Researcher: The target is a DUF1822 domain-containing protein from Oscillatoriales.

Target sequence: MATFARSGARSGDNEDITPGISRGRTIDLGIQLAGNSVALIVHFTQESENKRNILLQVHPGGGKTYLPPDVELIVFDDTGGVFLEARSRSADNWIQLEFRGEPGERFSVKVALGDASIVEDFVI

Starting minibinder: NTLFDYEDEILKIILNSMLNNPGYGSKSWYEHVFRRVYEYGSKEAKELLKEFVKKYPQFEEIYKSVQ

Here is the predicted structure of the unmutated complex.
Amino acid sequence: MATFARSGARSGDNEDITPGISRGRTIDLGIQLAGNSVALIVHFTQESENKRNILLQVHPGGGKTYLPPDVELIVFDDTGGVFLEARSRSADNWIQLEFRGEPGERFSVKVALGDASIVEDFVI
Amino acid sequence: NTLFDYEDEILKIILNSMLNNPGYGSKSWYEHVFRRVYEYGSKEAKELLKEFVKKYPQFEEIYKSVQ
């Protein structure tokens, strides 16, 4: 599980039934994206005792209205296989993937544009 | 390259995106964003949130719920 600033220190003991646990990350893909930066947002929601919903979003950074085209958002399962993917178009404000899993399952997320990419690992 | 709980820069990125297209996030997603803006948002982020709810009144209930 990636470390979230202050998330665990605030609430204490409501984890199993509390609606919505939201966590976010910023990924700066840097200048190699033609001056674009993007934000990767990861949002976990508890749907039942053994099921969580995962929402992944990629937003444009740097005050831009649209993502550059061909930004890829890819989810890999624990075997390294592609499980889900989305690709931005020229007029997309942001892109999203949603799936469900059991606590303890692992997945990886790749955000890419051209030759630049970042991979982040998560535990549900 | 590090994970952050929704810092003000991230909140403004999200709000600007949503002003152009509110998307189809879950209710808990919008509640979390709105609560972070209310509790920790800069003046600019709070103004963006007010503008968002004015433009998309379907979110008014969520907005009120986090006050």
């Amino acid at each position: 599980m990636a470390t979230f600033a202050r998330s665990g220190a605030r609430s204490g003991d409501n984890e199993d039934i509390t609606p919505g646990i939201s966590r976010g990350r910023t990924i700066d893909l840097g200048i190699q994206l033609a001056g674009n930066s993007v934000a990767l947002i990861v949002h976990f929601t508890q749907e039942s005792e053994n099921k969580r919903n995962i929402l992944l979003q990629v937003h444009p950074g740097g005050g831009k209205t649209y993502l550059p085209p061909d930004v890829e958002l890819i989810v890999f399962d624990d075997t390294g296989g592609v499980f889900l993917e989305a690709r931005s178009r020229s007029a997309d404000n942001w892109i999203q993937l949603e799936f469900r899993g059991e606590p303890g399952e692992r997945f990886s997320v790749k955000v890419a544009l051209g030759d630049a990419s970042i991979v982040e690992d998560f535990v549900i | 390259n590090t994970l952050f709980d929704y810092e003000d820069e991230i909140l403004k990125i999200i709000l600007n995106s949503m002003l152009n297209n509110p998307g189809y996030g879950s209710k808990s997603w919008y509640e979390h964003v709105f609560r972070r803006v209310y509790e920790y948002g800069s003046k600019e982020a709070k103004e963006l949130l007010k503008e968002f709810v004015k433009k998309y009144p379907q979110f008014e209930e969520i907005y009120k719920s986090v006050q």

Modeller: Every structure and effect described here is computed by a prediction model, not measured.

Researcher: What do the binder edits L3G and W29S do?

Modeller: The modelled interface deteriorates sharply. Binder L3 rests against target R25 and F122, while W29 covers target I41, H43, L55 and Q57. The variant has no reliable placement, probably because it gives up so much nonpolar surface. The starting design remains the reference.

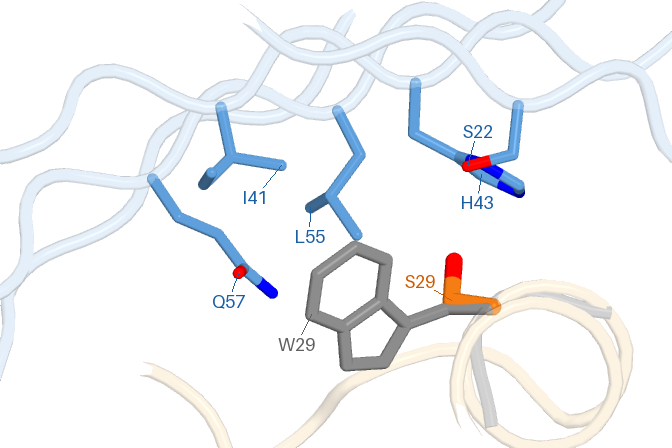
W29S is overlaid near target I41, H43 and L55, with the old side chain gray, the new orange and target residues blue. The close-ups each come from a single predicted structure, whose polar contacts are dashed; some don't hold up in repeat predictions, and the text doesn't count them.

Researcher: And Y6F with W29F?

Modeller: A large predicted gain, making this the reference. Both phenylalanines keep their predecessors' partners, F6 lying against target S22, R23, G24 and I41. Binder F29 adds a backbone hydrogen bond to target H43, and binder L3 reaches target G24 and V42. Smaller, less polar rings may seat better, though neither edit is isolated.

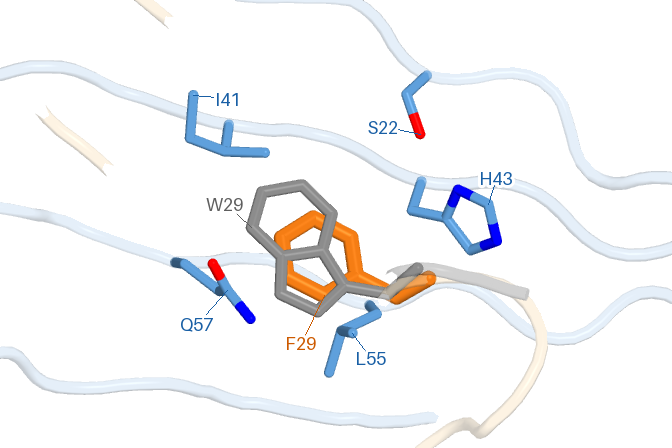
W29F is shown with target I41, H43, L55 and Q57.

Researcher: How about F6Y and I14F?

Modeller: They are strongly disfavored by the calculation, which cannot place the binder confidently. One restores a hydroxyl in the N-terminal loop. The other puts a ring where I14, in the first helix, meets target I41 and H59, possibly crowding them.

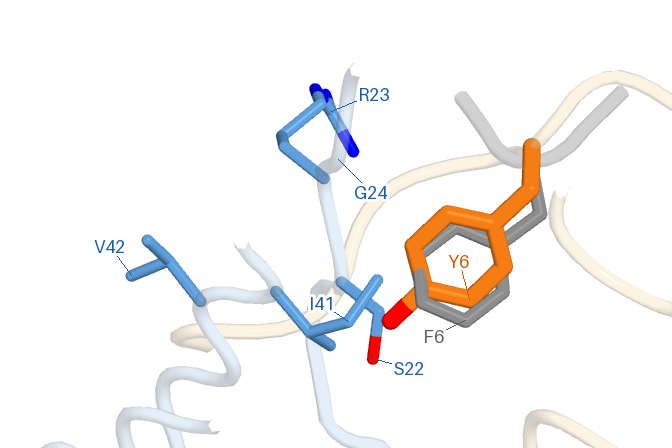
F6Y is overlaid beside target S22, R23, G24 and I41.

Researcher: What about L3A, I10D and F29Y?

Modeller: These are expected to hurt badly, and no dependable pose emerges. They shorten the well-connected binder L3, put a charge where I10 meets target R25, and add a hydroxyl to the ring beside target I41 and L55. Each could weaken nonpolar packing.

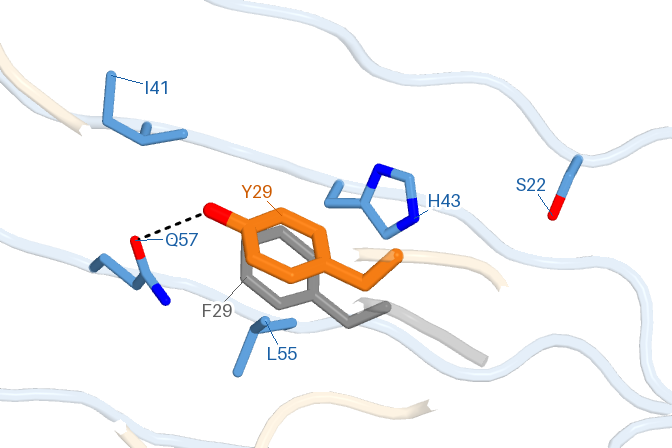
F29Y appears among target I41, H43, L55 and Q57.

Researcher: D5Q together with S26Y?

Modeller: A large predicted loss, with the placement uncertain. Glutamine cannot keep binder D5's salt bridge to target R23. Tyrosine may also be too bulky for the loop site where S26 grazes target H43, T45 and L55.

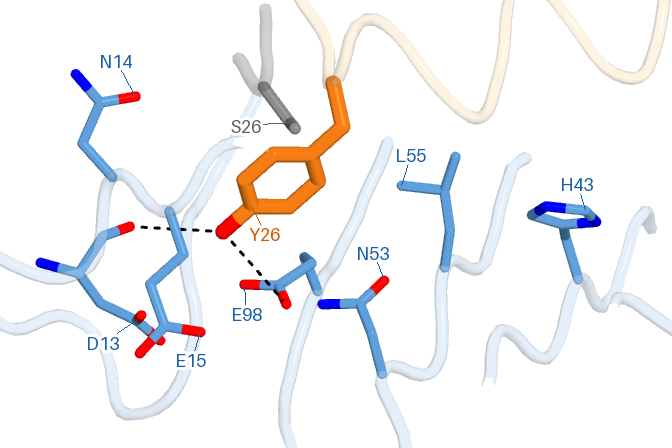
S26Y is drawn with target H43, N53, L55 and E98.

Researcher: What happens with Y24W and F29M?

Modeller: The pair is predicted to be very damaging. In the reference, binder Y24 bonds through its backbone to target Q96, and F29 lies across the patch around target H43. Flexible methionine may replace that flat ring poorly, but there is no trustworthy pose to inspect.

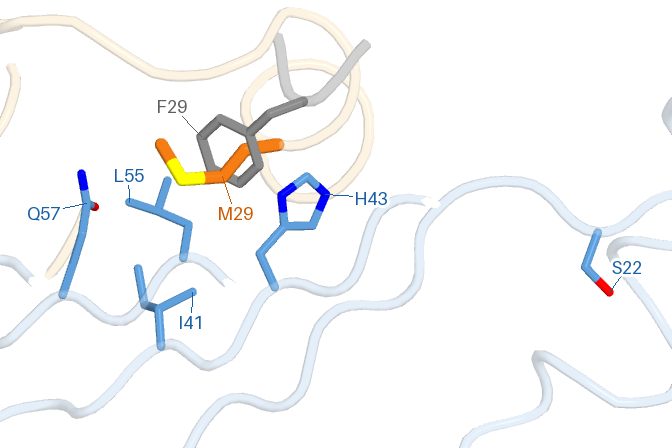
F29M is shown near target I41, H43 and L55.

Researcher: And F4Y with I14Y?

Modeller: The calculation heavily disfavors them and settles on no clear arrangement. Binder F4 bonds to target G24 backbone to backbone, which tyrosine could also do. Suspicion therefore falls more on another ring at position 14, beside target I41 and H59.

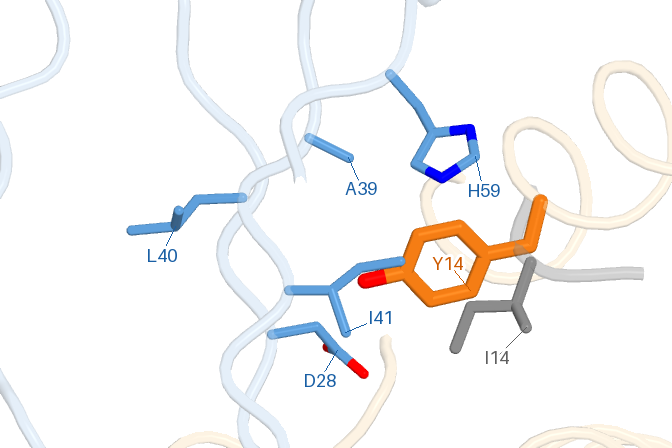
I14Y appears with target A39, I41 and H59.

Researcher: How do L3I and S17Q fare?

Modeller: The modelled interface deteriorates greatly, leaving the pose unresolved. Isoleucine branches nearer the backbone and may fit leucine's site by target R25 and F122 poorly. Glutamine may be too long to reproduce binder S17's hydrogen bond to target H59.

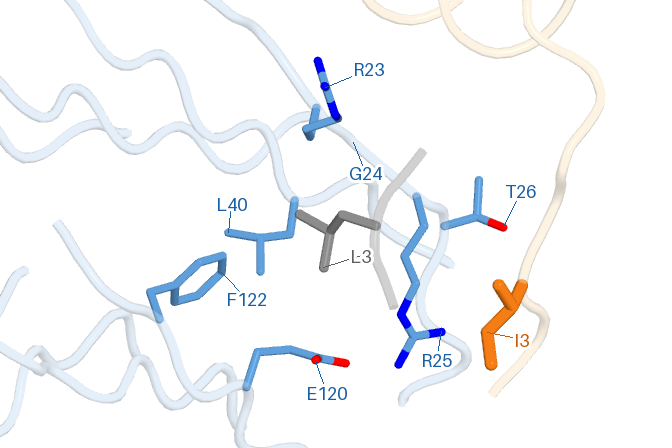
L3I is overlaid among target R25, L40, E120 and F122.

Researcher: What of E9R and S28V?

Modeller: They are expected to hurt severely, with no convincing placement. Binder E9 only skims target T26, whereas S28, in the second helix, hydrogen-bonds to target H43 and T45. Valine lacks the hydroxyl, a plausible cause, although the charge reversal may contribute.

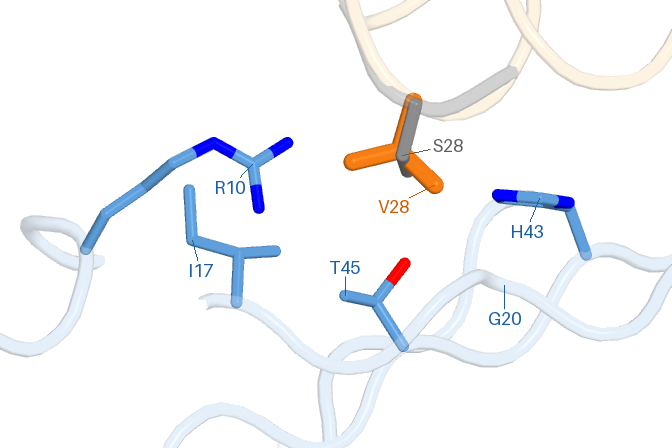
S28V is overlaid beside target H43 and T45.

Researcher: F4P and E9D?

Modeller: These are predicted to be tolerated, with essentially no change, so the reference stays. Proline keeps the backbone bond to target G24, suggesting that the ring is dispensable. Binder D9 has no steady partner, and D5's salt bridge to target R23 disappears without evident cost.

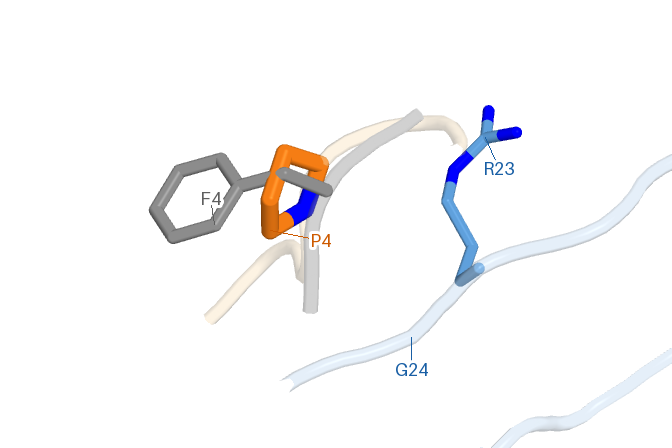
F4P is drawn alongside target R23 and G24.

Researcher: What about I10V with I14L?

Modeller: A large predicted loss. Binder I10 contacts target R25, and I14 contacts target I41 and H59. Both replacements stay hydrophobic, yet the binder cannot be reliably placed, so this helix face may depend on exact shape.

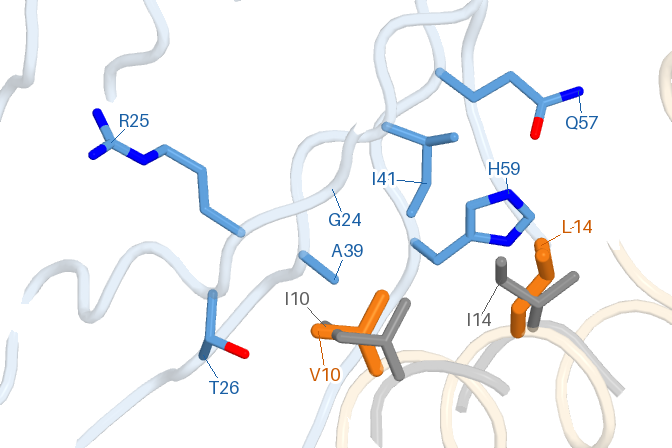
I10V and I14L are shown with target R25, I41 and H59.

Researcher: And N1S with S26P?

Modeller: The modelled interface improves greatly, and this variant becomes the reference. Both new residues touch the target only lightly, but binder T2 gains a backbone hydrogen bond to target E120. Proline may also stiffen the loop before the second helix. The contacts alone hardly explain so large a gain.

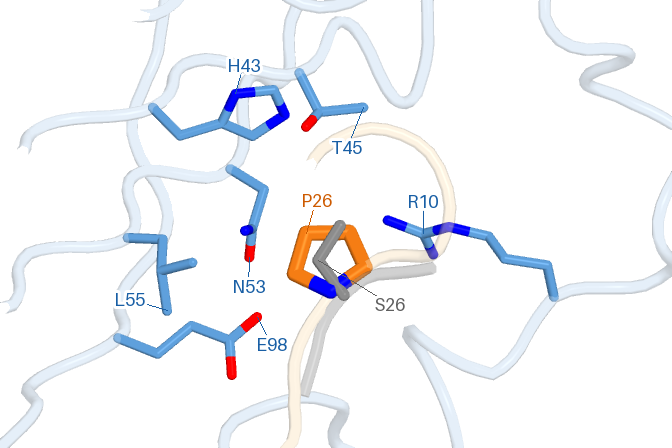
S26P appears near target H43, T45, N53 and L55.

Researcher: How does Y24W do alongside S28A?

Modeller: That variant is disfavored by the calculation. Binder W24 retains the backbone bond to target Q96, but alanine loses serine's bonds to target H43 and T45, again suggesting that the hydroxyl matters. Binder T2 also loses its bonds to target E120.

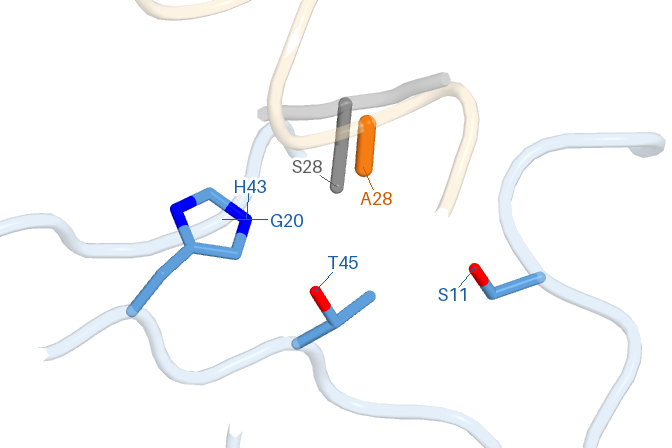
S28A is shown beside target H43 and T45.

Researcher: L3F and F29W?

Modeller: They are expected to hurt. Binder F3 picks up target V42 but loses G24, L40 and E120. Binder W29 covers the same patch as phenylalanine, without the backbone bond to target H43. Extra bulk seems unhelpful at one or both sites.

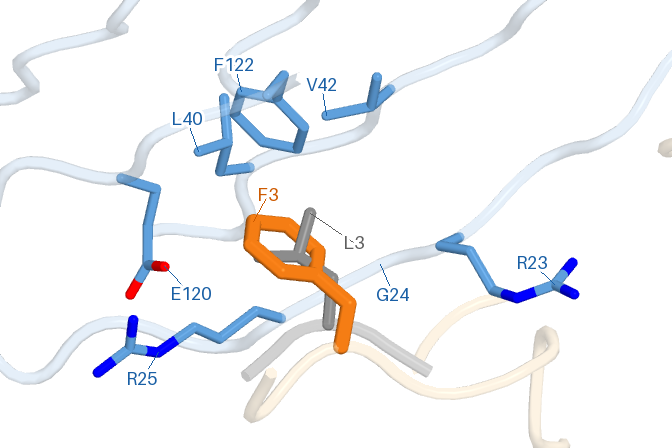
L3F is drawn among target R23, R25, V42 and F122.

Researcher: What do D5P and H32N do?

Modeller: They are predicted to be advantageous and join the reference. Binder P5 settles against target R23, which aspartate was only brushing. Where H32 simply leaned on target S22, asparagine hydrogen-bonds to it and to the backbone of target G20. A compact amide appears to suit this polar edge, though proline may share the credit.

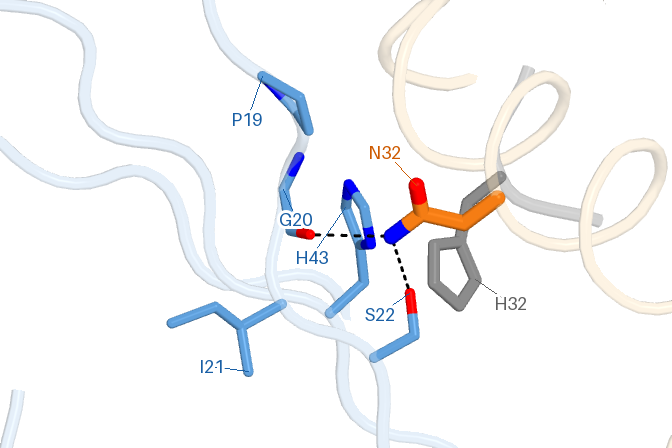
H32N appears with target G20 and S22.

Researcher: And F6K, I14T and M18A?

Modeller: The modelled interface deteriorates steeply. Binder K6 loses all the ring's steady contacts, T14 only grazes target I41 and H59, and A18 gives up a light touch on target W94. The binder shifts, gaining contacts with target T26 and D28 while its S1 leaves target E120 to F122. The lost hydrophobic groups probably helped hold it in register.

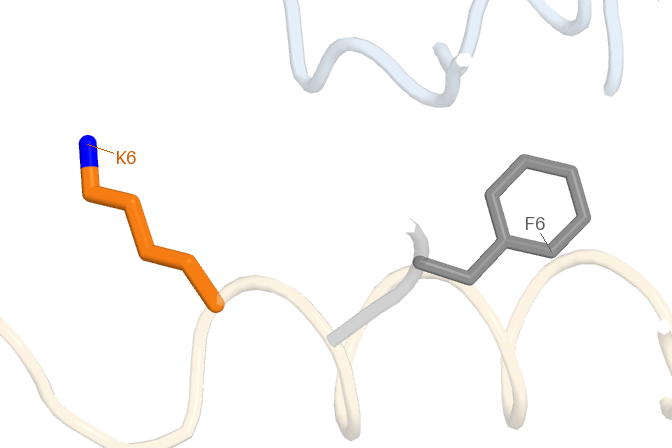
F6K is shown with the old binder laid onto the new pose and no target residue near enough to draw.

Researcher: How about N21R, P22V and F29A?

Modeller: These bring a large predicted loss. Binder A29 still meets target H43 but loses the backbone bond and the reach to target L55 and Q57. Binder R21 loses a backbone bond to target W94, which V22, like proline, merely skims. Either set of losses could matter.

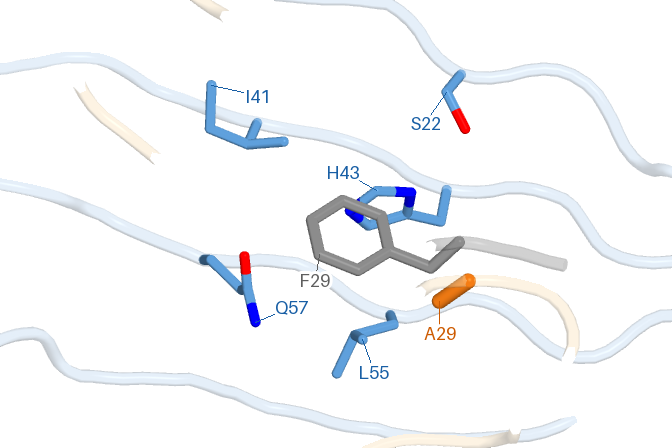
F29A is drawn with target H43, L55 and Q57.

Researcher: N20Q with G25A?

Modeller: The calculation is about neutral, so neither is kept. The longer binder Q20 reaches target T65 as well as N93, and A25 brushes target L55 and Q57. Lost contacts elsewhere, including binder S17 with target P60, may offset this.

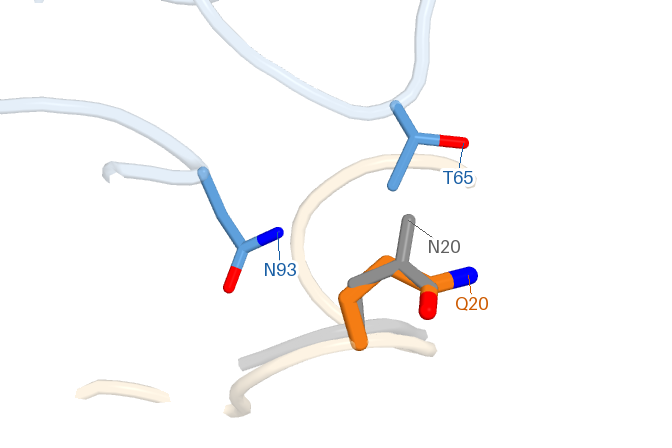
N20Q is shown near target T65 and N93.

Researcher: What about F4E, E7S and E31Y?

Modeller: They are expected to help and are carried forward. Binder E4 keeps the backbone bond to target G24 but loses the ring's contact with R25, while binder T2 gains packing against target E120. Positions 7 and 31 have no steady target contact before or after. Glutamate might complement the nearby target arginines, but the contacts leave the gain largely unexplained.

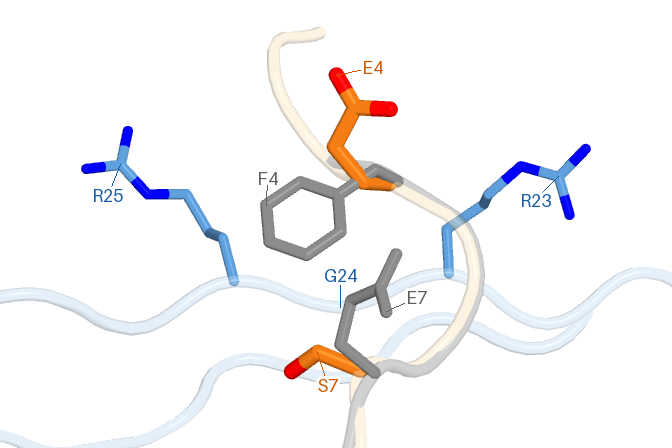
F4E and E7S appear with target R23, G24 and R25.

Researcher: Which design is best overall?

Modeller: That variant, a large predicted gain over the start. It carries N1S, F4E, D5P, Y6F, E7S, S26P, W29F, E31Y and H32N.

Final sequence: STLEPFSDEILKIILNSMLNNPGYGPKSFYYNVFRRVYEYGSKEAKELLKEFVKKYPQFEEIYKSVQ

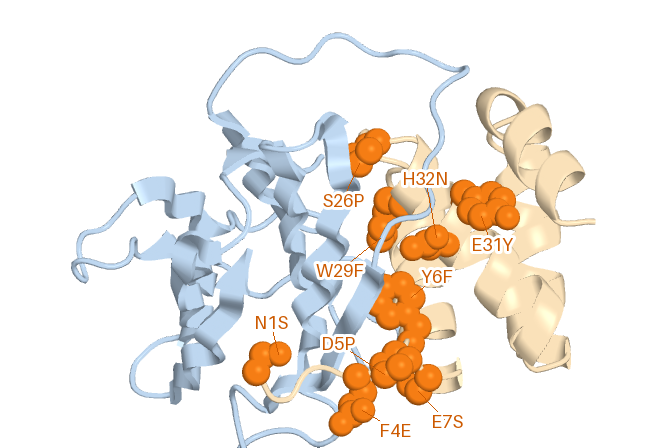
The final complex shows the target pale blue and the binder pale orange, with side chains that differ from the start as orange spheres.

Researcher: So what does this target want from a binder?

Modeller: The predictions favor closely fitted hydrophobic groups on its strands: binder L3 by target R25 and F122, F6 along target S22 to G24, I10 and I14 against target R25 and I41, and F29 over target I41, H43, L55 and Q57.

Around these they favor small hydrogen-bonding residues, with binder S17 at target H59, S28 at target H43 and T45, and N32 at target G20 and S22. The binder's N-terminal backbone bonds to target E120, D121 and G24, prolines suit positions 5 and 26, and position 4 accepts varied side chains.

Because the edits come in groups, individual preferences remain inferences. Still, the predictions argue against reshaping L3, I10 or I14, replacing F6 or F29, and removing the hydroxyl of S28.